User: The target is an HTH lysR-type domain-containing protein from Lactobacillus, possibly just one domain of it: MNDPDIMLNYLETLLKESNFTRAAEHLYISQPYLTQLIKRVEKKLGTTIINRDKVPFTLTESGQIYYQYLEC

The starting binder is a nanobody: QVQLVESGGGSVQAGGSLRLSCAASGKTFSLYSMGWFRQAPGKEREGVAALRTASGRTYYADSVKGRFTVSLDNAKNTVYLQMNSLKPEDTALYYCAAAKRIVIIFEHEDLWDYWGQGTQVTVSA

The predicted pose of the binder on its target:
């Protein structure tokens, strides 16, 4: 079970870097771990949380609800 | 639609304080982020401070950290910028901004959906 503050830090860093490899480097974790963690959240929610088609990456509508939940 | 109206600008001597207000009207329930930008003469507009409307988390430019405080009155749909220990370099036209999304990088103008007309702050030496 992931700590909300850790998840917020991961998501914030991913969105700021808009690059999975660079974000993972800044977080001192592997890129496959970060990718799988995002996929796990998306599977649990049944929807995507990150829009990756453009840089910078943005939160999807569901991603914003999830992010807000973690922040509160 | 959301409309933003700033007030509270004026002239003050260095070391003084001012409080800016930004009243939001319209479909304000859709706003996830609110913030402040400023533009000094001959310079690009820069982000000053931002706030997440639900969590109340705040973010500041390094140049104002410790001196400025952003806050929100949900009942009045009004965001404030308390500016203390003002310096001549804080002289600028200050803009309120709001967004229908969580703005991660508050300094990026393109992420903000609504803008006020600005209120002038002048700090004399």
């Amino acid at each position: 079970m992931n700590d909300p503050d850790i998840m917020l830090n991961y998501l914030e860093t991913l969105l700021k870097e808009s690059n999975f490899t660079r974000a993972a480097e800044h977080l001192y974790i592997s890129q496959p771990y970060l990718t799988q963690l995002i996929k796990r959240v998306e599977k649990k929610l049944g929807t995507t949380i990150i829009n990756r088609d453009k840089v910078p990456f943005t939160l999807t509508e569901s991603g914003q609800i999830y992010y807000q939940y973690l922040e509160c | 639609q959301v409309q933003l109206v700033e007030s509270g600008g004026g002239s003050v001597q260095a070391g003084g304080s001012l409080r800016l207000s930004c009243a939001a009207s319209g479909k304000t329930f859709s706003l996830y982020s609110m913030g402040w930008f400023r533009q000094a003469p001959g310079k690009e507009r820069e982000g000053v401070a931002a706030l997440r409307t639900a969590s109340g988390r705040t973010y500041y430019a390094d140049s104002v950290k410790g001196r400025f405080t952003v806050s929100l009155d949900n009942a009045k749909n009004t965001v404030y910028l308390q500016m203390n220990s003002l310096k001549p370099e804080d002289t600028a036209l200050y803009y309120c901004a709001a967004a229908k999304r969580i703005v991660i990088i508050f300094e990026h103008e393109d992420l903000w959906d609504y803008w006020g007309q600005g209120t002038q702050v002048t700090v004399s030496a």

Where do they meet?

Expert: On the target's helical residues around L15, K16, Q64, Y67, Q68 and E71, and the loop around L59. The nanobody reaches them through CDR1 (Y32), CDR2 (positions 52 to 59) and CDR3 (I102, I104, I105). Numbering is sequential along each chain, with no antibody scheme. All structures and outcomes here are computed, not measured.

User: Each round modifies the parent sequence, the best so far. Swaps are in the binder, and the residues they touch are the target's. First come A54S, K100G and R101L. A54 rests against Q68; in CDR3, K100 grazes Q64, and R101 grazes T58, L59 and Q64. Is the variant predicted to hold on as well as before?

Expert: No, less well, so the parent stays. It has no reliable pose, so contacts can't explain the decline.

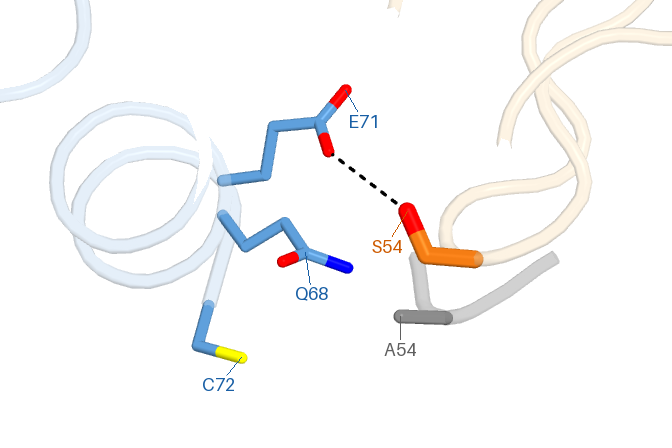
A54S near the target's Q68, E71 and C72, with the old side chain gray, the new one orange and target residues blue. Throughout, dashed lines are the polar contacts of just the one model drawn; the discussion ignores those that don't recur across predictions.

User: Next are R101E, I105D and H108N. I105 leans on K16, while H108 has no steady partner. Should we expect improvement?

Expert: No, expect a decline, with no settled pose. Aspartate could in principle pair with K16, but losing isoleucine's nonpolar contact may matter more.

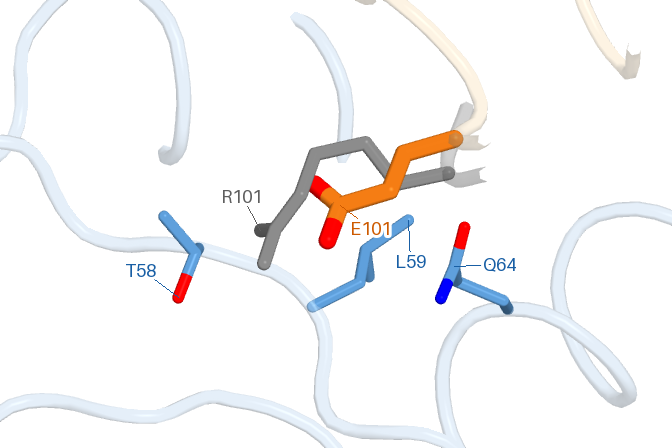
R101E beside the target's T58, L59 and Q64.

User: F29S changes a CDR1 residue with no lasting target contact, and R101L comes with it. Is predicted binding stronger or weaker?

Expert: Weaker, and the placement is uncertain. F29 may support its own loop, though neither swap is isolated.

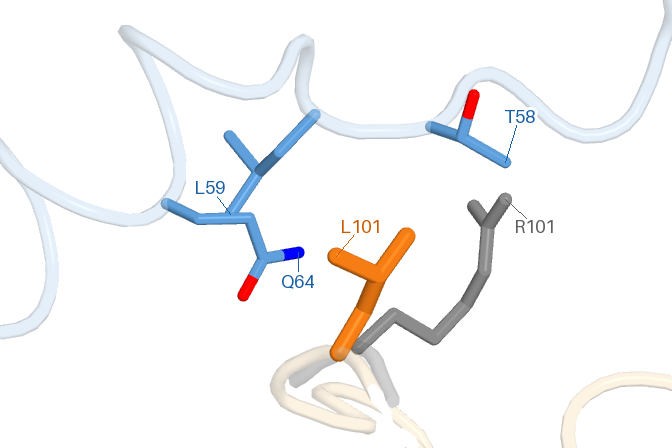
R101L beside the target's T58, L59 and Q64.

User: Y32 touches Q68, R57 pairs with D5 and touches E71, and I104 sits against L15, K16 and Y67. Categorise the predicted effect on affinity of Y32H, R57N and I104D.

Expert: Strongly affinity-reducing in the prediction, with no dependable pose. Placing a charge against L15 and Y67 while removing a salt bridge is plausibly costly.

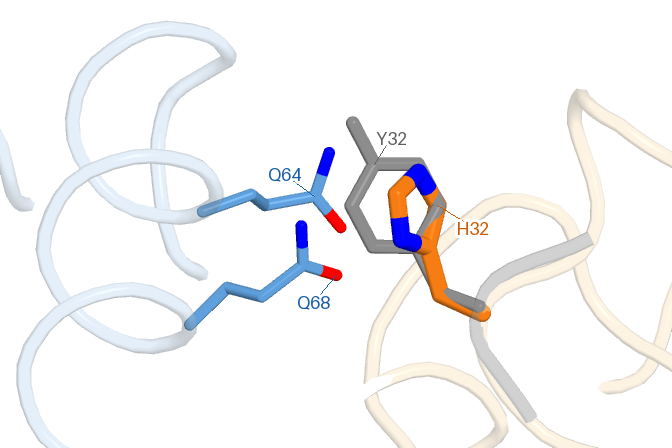
Y32H near the target's Q64 and Q68, overlaid on the parent's pose.

User: Do K100G, R101E and I105N, which alter the two grazing residues and the K16 contact, reduce predicted affinity?

Expert: Yes, it seems to decrease, and no clear pose emerges. A polar 105 again accompanies a decline, but so does E101.

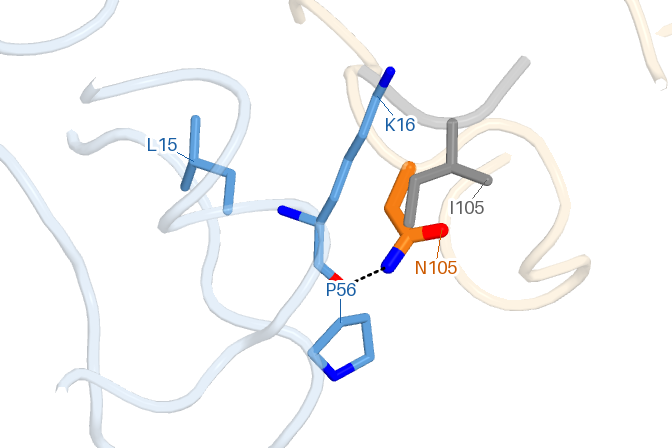
I105N near the target's L15, K16 and P56.

User: R52T replaces an arginine salt-bridged to E71, and I104V trims the residue against L15, K16 and Y67. Does the modelled grip hold up?

Expert: No, it loosens, and the pose is unresolved. The shorter side chains may not reach their partners.

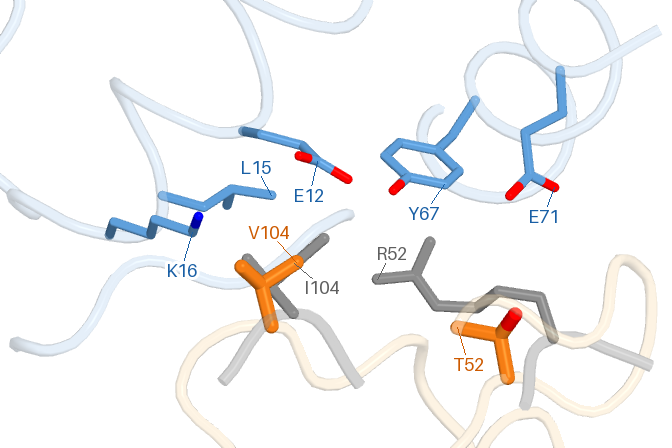
I104V and R52T with the target's E12, L15, K16, Y67 and E71.

User: Y32R changes the Q68 contact, R52L the E71 salt bridge, and I104L the residue against L15, K16 and Y67. Should we expect improvement?

Expert: Yes, a large improvement is expected, and this becomes the parent sequence. R32 forms a salt bridge with E61, lies along Q64 and hydrogen-bonds to Q68. L52 rests on Y67, and L104 adds E12 to that position's partners.

Elsewhere, R57 gains a salt bridge to E12 and a hydrogen bond to Y67, and R101 settles against T58. R57's packing and Y59's hydrogen bond with E71 are lost. Arginines meeting acids and leucines covering Y67 probably help, but the swaps share the credit.

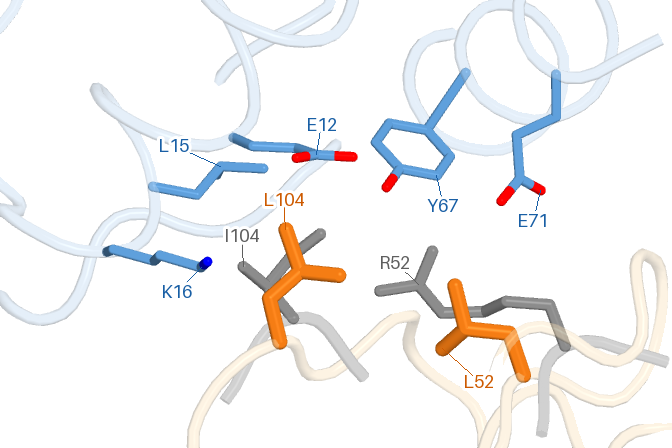
I104L and R52L with the target's E12, L15, K16, Y67 and E71.

User: R101 now lies against T58 and Q64 and hydrogen-bonds to T58 and the L59 backbone. L104 touches E12, L15, K16 and Y67. With R101Q and L104E, is predicted binding stronger or weaker?

Expert: Much weaker, without a credible pose. Glutamate at 104 would face nonpolar surface and the like-charged E12, a likely mismatch.

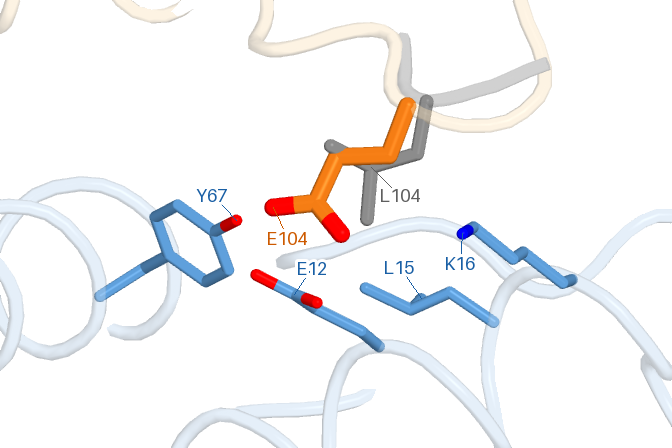
L104E among the target's E12, L15, K16 and Y67, overlaid on the parent's pose.

User: A54 touches Q68, and W112 in CDR3 has no steady partner. How would the predictions categorise A54S with W112Y?

Expert: Affinity-enhancing in the model, and both are kept. S54 stays against Q68 and adds a hydrogen bond to it. That may explain the gain, although Y112, still without a stable contact, could act indirectly.

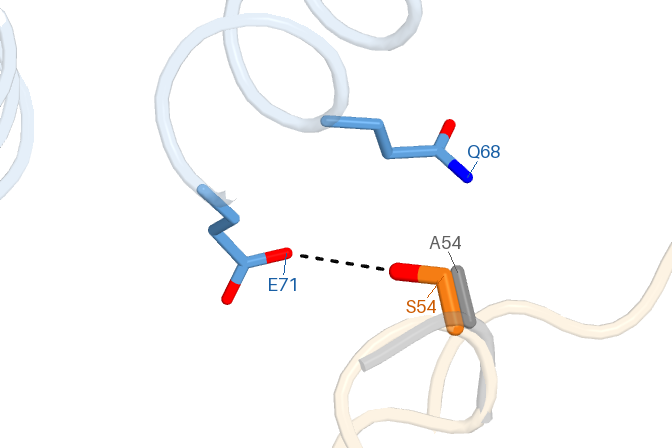
A54S beside the target's Q68 and E71.

User: K100 skims Q64, and R101 rests on T58. Do K100G and R101L reduce predicted affinity?

Expert: No, it seems to increase, giving a new parent sequence. G100 still skims Q64 and L101 rests on T58, so contacts don't explain the gain. These swaps and A54S lost together in the first round, which suggests that their value depends on the surrounding sequence.

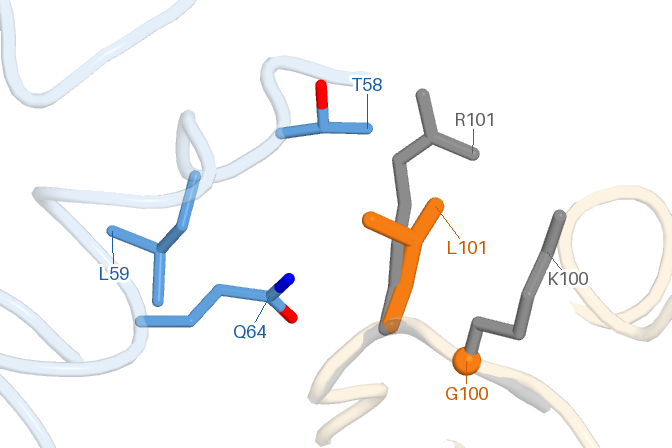
R101L and K100G with the target's T58, L59 and Q64.

User: R32S and L104A shorten the residue linking E61, Q64 and Q68 and the one against E12, L15, K16 and Y67. Is the variant predicted to hold on as well?

Expert: No, far less well, with no convincing pose. Such small side chains probably can't span either patch.

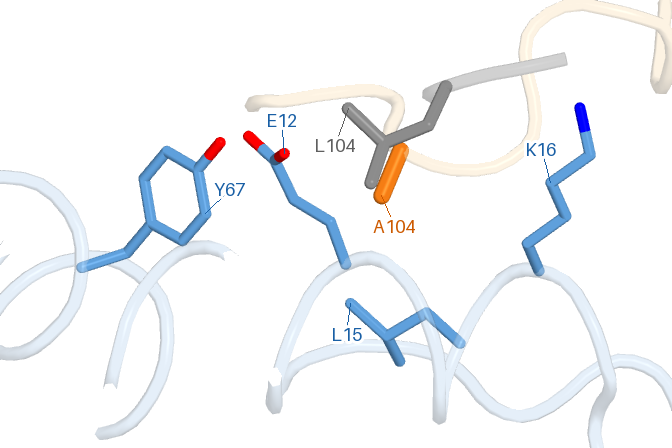
L104A among the target's E12, L15, K16 and Y67.

User: I102 nestles against L59, Q64 and Y67, with a backbone hydrogen bond to Q64. If we introduce I102L, with G100S near Q64 and L104I near L15 and Y67, should we expect improvement?

Expert: No, expect a steep decline and an uncertain pose. Leucine and isoleucine differ only in branching, so shape may matter here, though G100S could also constrain the loop.

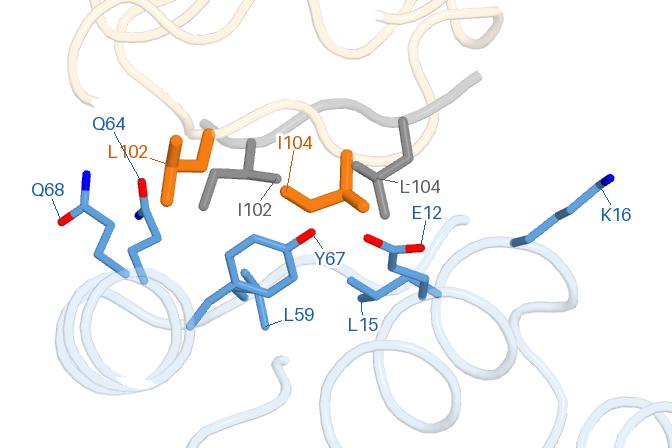
I102L and L104I with the target's E12, L15, K16, L59, Q64, Y67 and Q68.

User: R32Y and L104I restore starting residues opposite E61 and L15 respectively, and L101E changes the T58 contact. Stronger or weaker, as modelled?

Expert: Much weaker in the model, with no firm placement. Tyrosine can't make the E61 salt bridge, and glutamate adds negative charge near an already acidic site; either may contribute, as may the branching at 104.

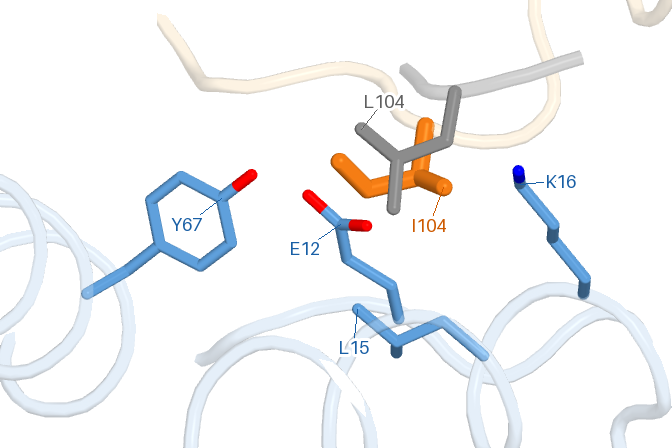
L104I among the target's E12, L15, K16 and Y67.

User: L52 rests on Y67, L104 spans E12, L15, K16 and Y67, and L111 in CDR3 lies against P56 and T58. Categorise the predicted effect of L52K, L104F and L111V.

Expert: Strongly affinity-reducing, by prediction. K52 forms salt bridges with E12 and E71 and hydrogen-bonds to Y67. F104 trades K16 for L59, V111 only brushes P56, and I102 trades L59 for Q68. The hydrogen bonds from S55 to E71 and R57 to Y67 disappear. The new charge pairs apparently can't offset the disturbed fit.

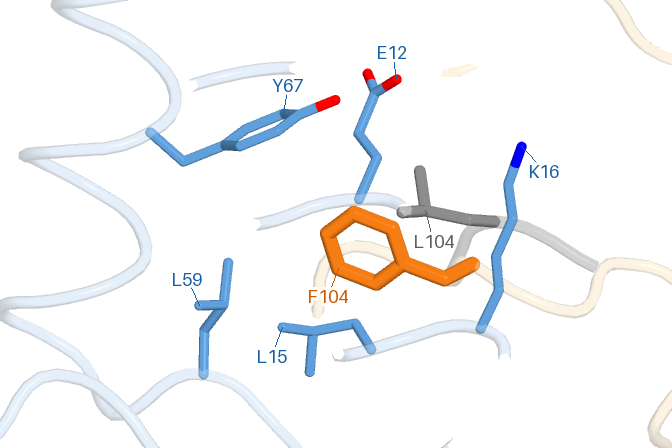
L104F with the target's E12, L15, K16, L59 and Y67.

User: I102V shortens the residue against L59, Q64 and Y67, and I105L reshapes the one on K16. Does predicted affinity fall?

Expert: Yes, it seems to fall sharply, leaving no reliable pose. Both swaps stay nonpolar, so precise shape probably matters at one position or both.

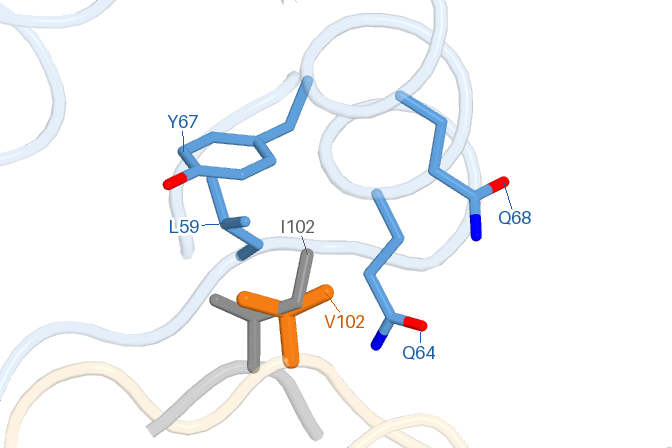
I102V beside the target's L59, Q64, Y67 and Q68.

User: R57 now bridges E12 and E71 and hydrogen-bonds to Y67, which L52 also touches. With L52N and R57M, does the modelled grip hold up?

Expert: No, it is far weaker, and the pose is unsettled. Methionine can't form those salt bridges, and asparagine likely covers Y67 less well.

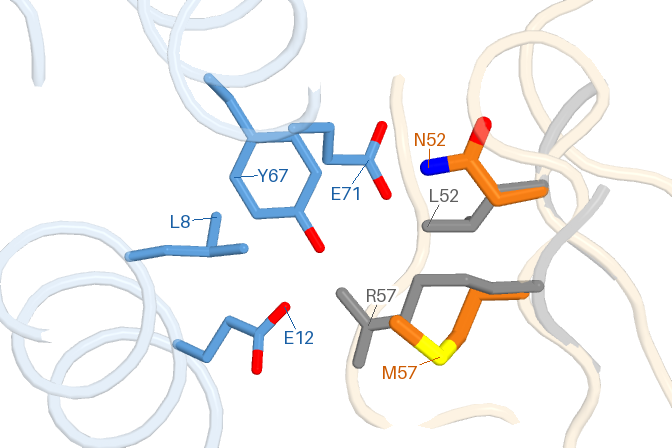
R57M and L52N with the target's L8, E12, Y67 and E71, overlaid on the parent's pose.

User: I102M and L104M change the two CDR3 residues touching Y67. Should we expect improvement?

Expert: No, expect a large decline. M102 keeps its predecessor's contacts and adds Q68, while M104 loses K16. S54 and S55 gain contacts with E71, and Y59 with E12. However, the hydrogen bonds from R32 to Q68 and R57 to Y67 go, as does H108's contact with K16. Flexible methionines may seat the loop less precisely.

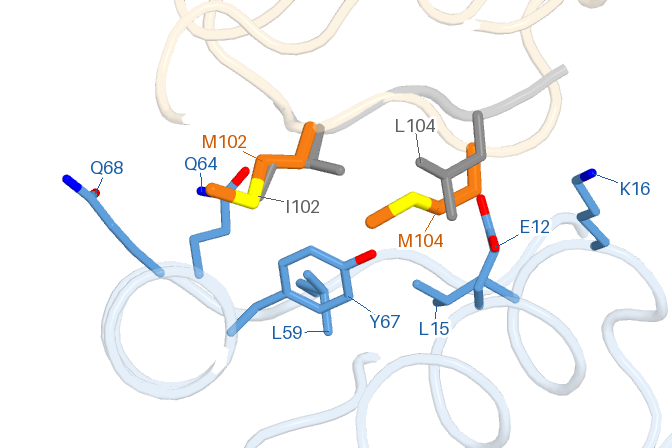
I102M and L104M with the target's E12, L15, K16, L59, Q64, Y67 and Q68.

User: Which design is best overall?

Expert: The one carrying Y32R, R52L, A54S, K100G, R101L, I104L and W112Y. It is predicted to bind far better than the start, with a confidently modelled interface.

Its sequence is: QVQLVESGGGSVQAGGSLRLSCAASGKTFSLRSMGWFRQAPGKEREGVAALLTSSGRTYYADSVKGRFTVSLDNAKNTVYLQMNSLKPEDTALYYCAAAGLIVLIFEHEDLYDYWGQGTQVTVSA

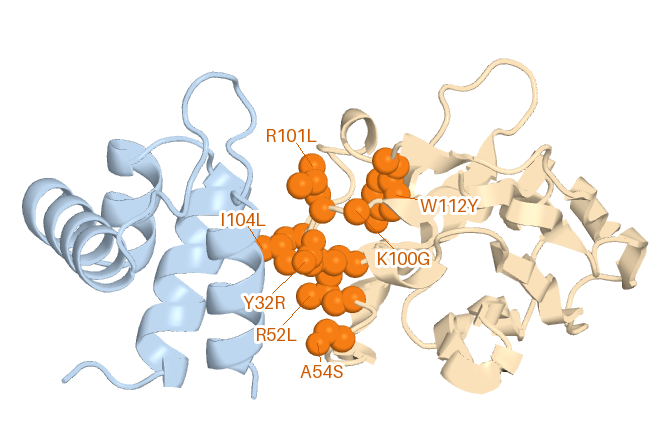
The final complex, with the target pale blue, the binder pale orange and side chains that differ from the start as orange spheres.

User: What does this target want from a binder?

Expert: The predictions favor a closely fitted nonpolar center: binder I102 against the target's L59, Q64 and Y67, L104 against E12, L15, K16 and Y67, and L52 on Y67. Around it, they favor arginines, with R32 reaching the target's E61 and R57 reaching E12 and E71. Small polar S54 and S55 meet the target's Q68 and E71, while binder I105, H108, L101 and L111 cover K16 and the P56 and T58 loop.

They disfavor acidic residues at binder positions 101, 104 and 105, losing either arginine, and even conservative departures from I102 and L104. Since swaps always come in groups, these preferences are inferred from combinations.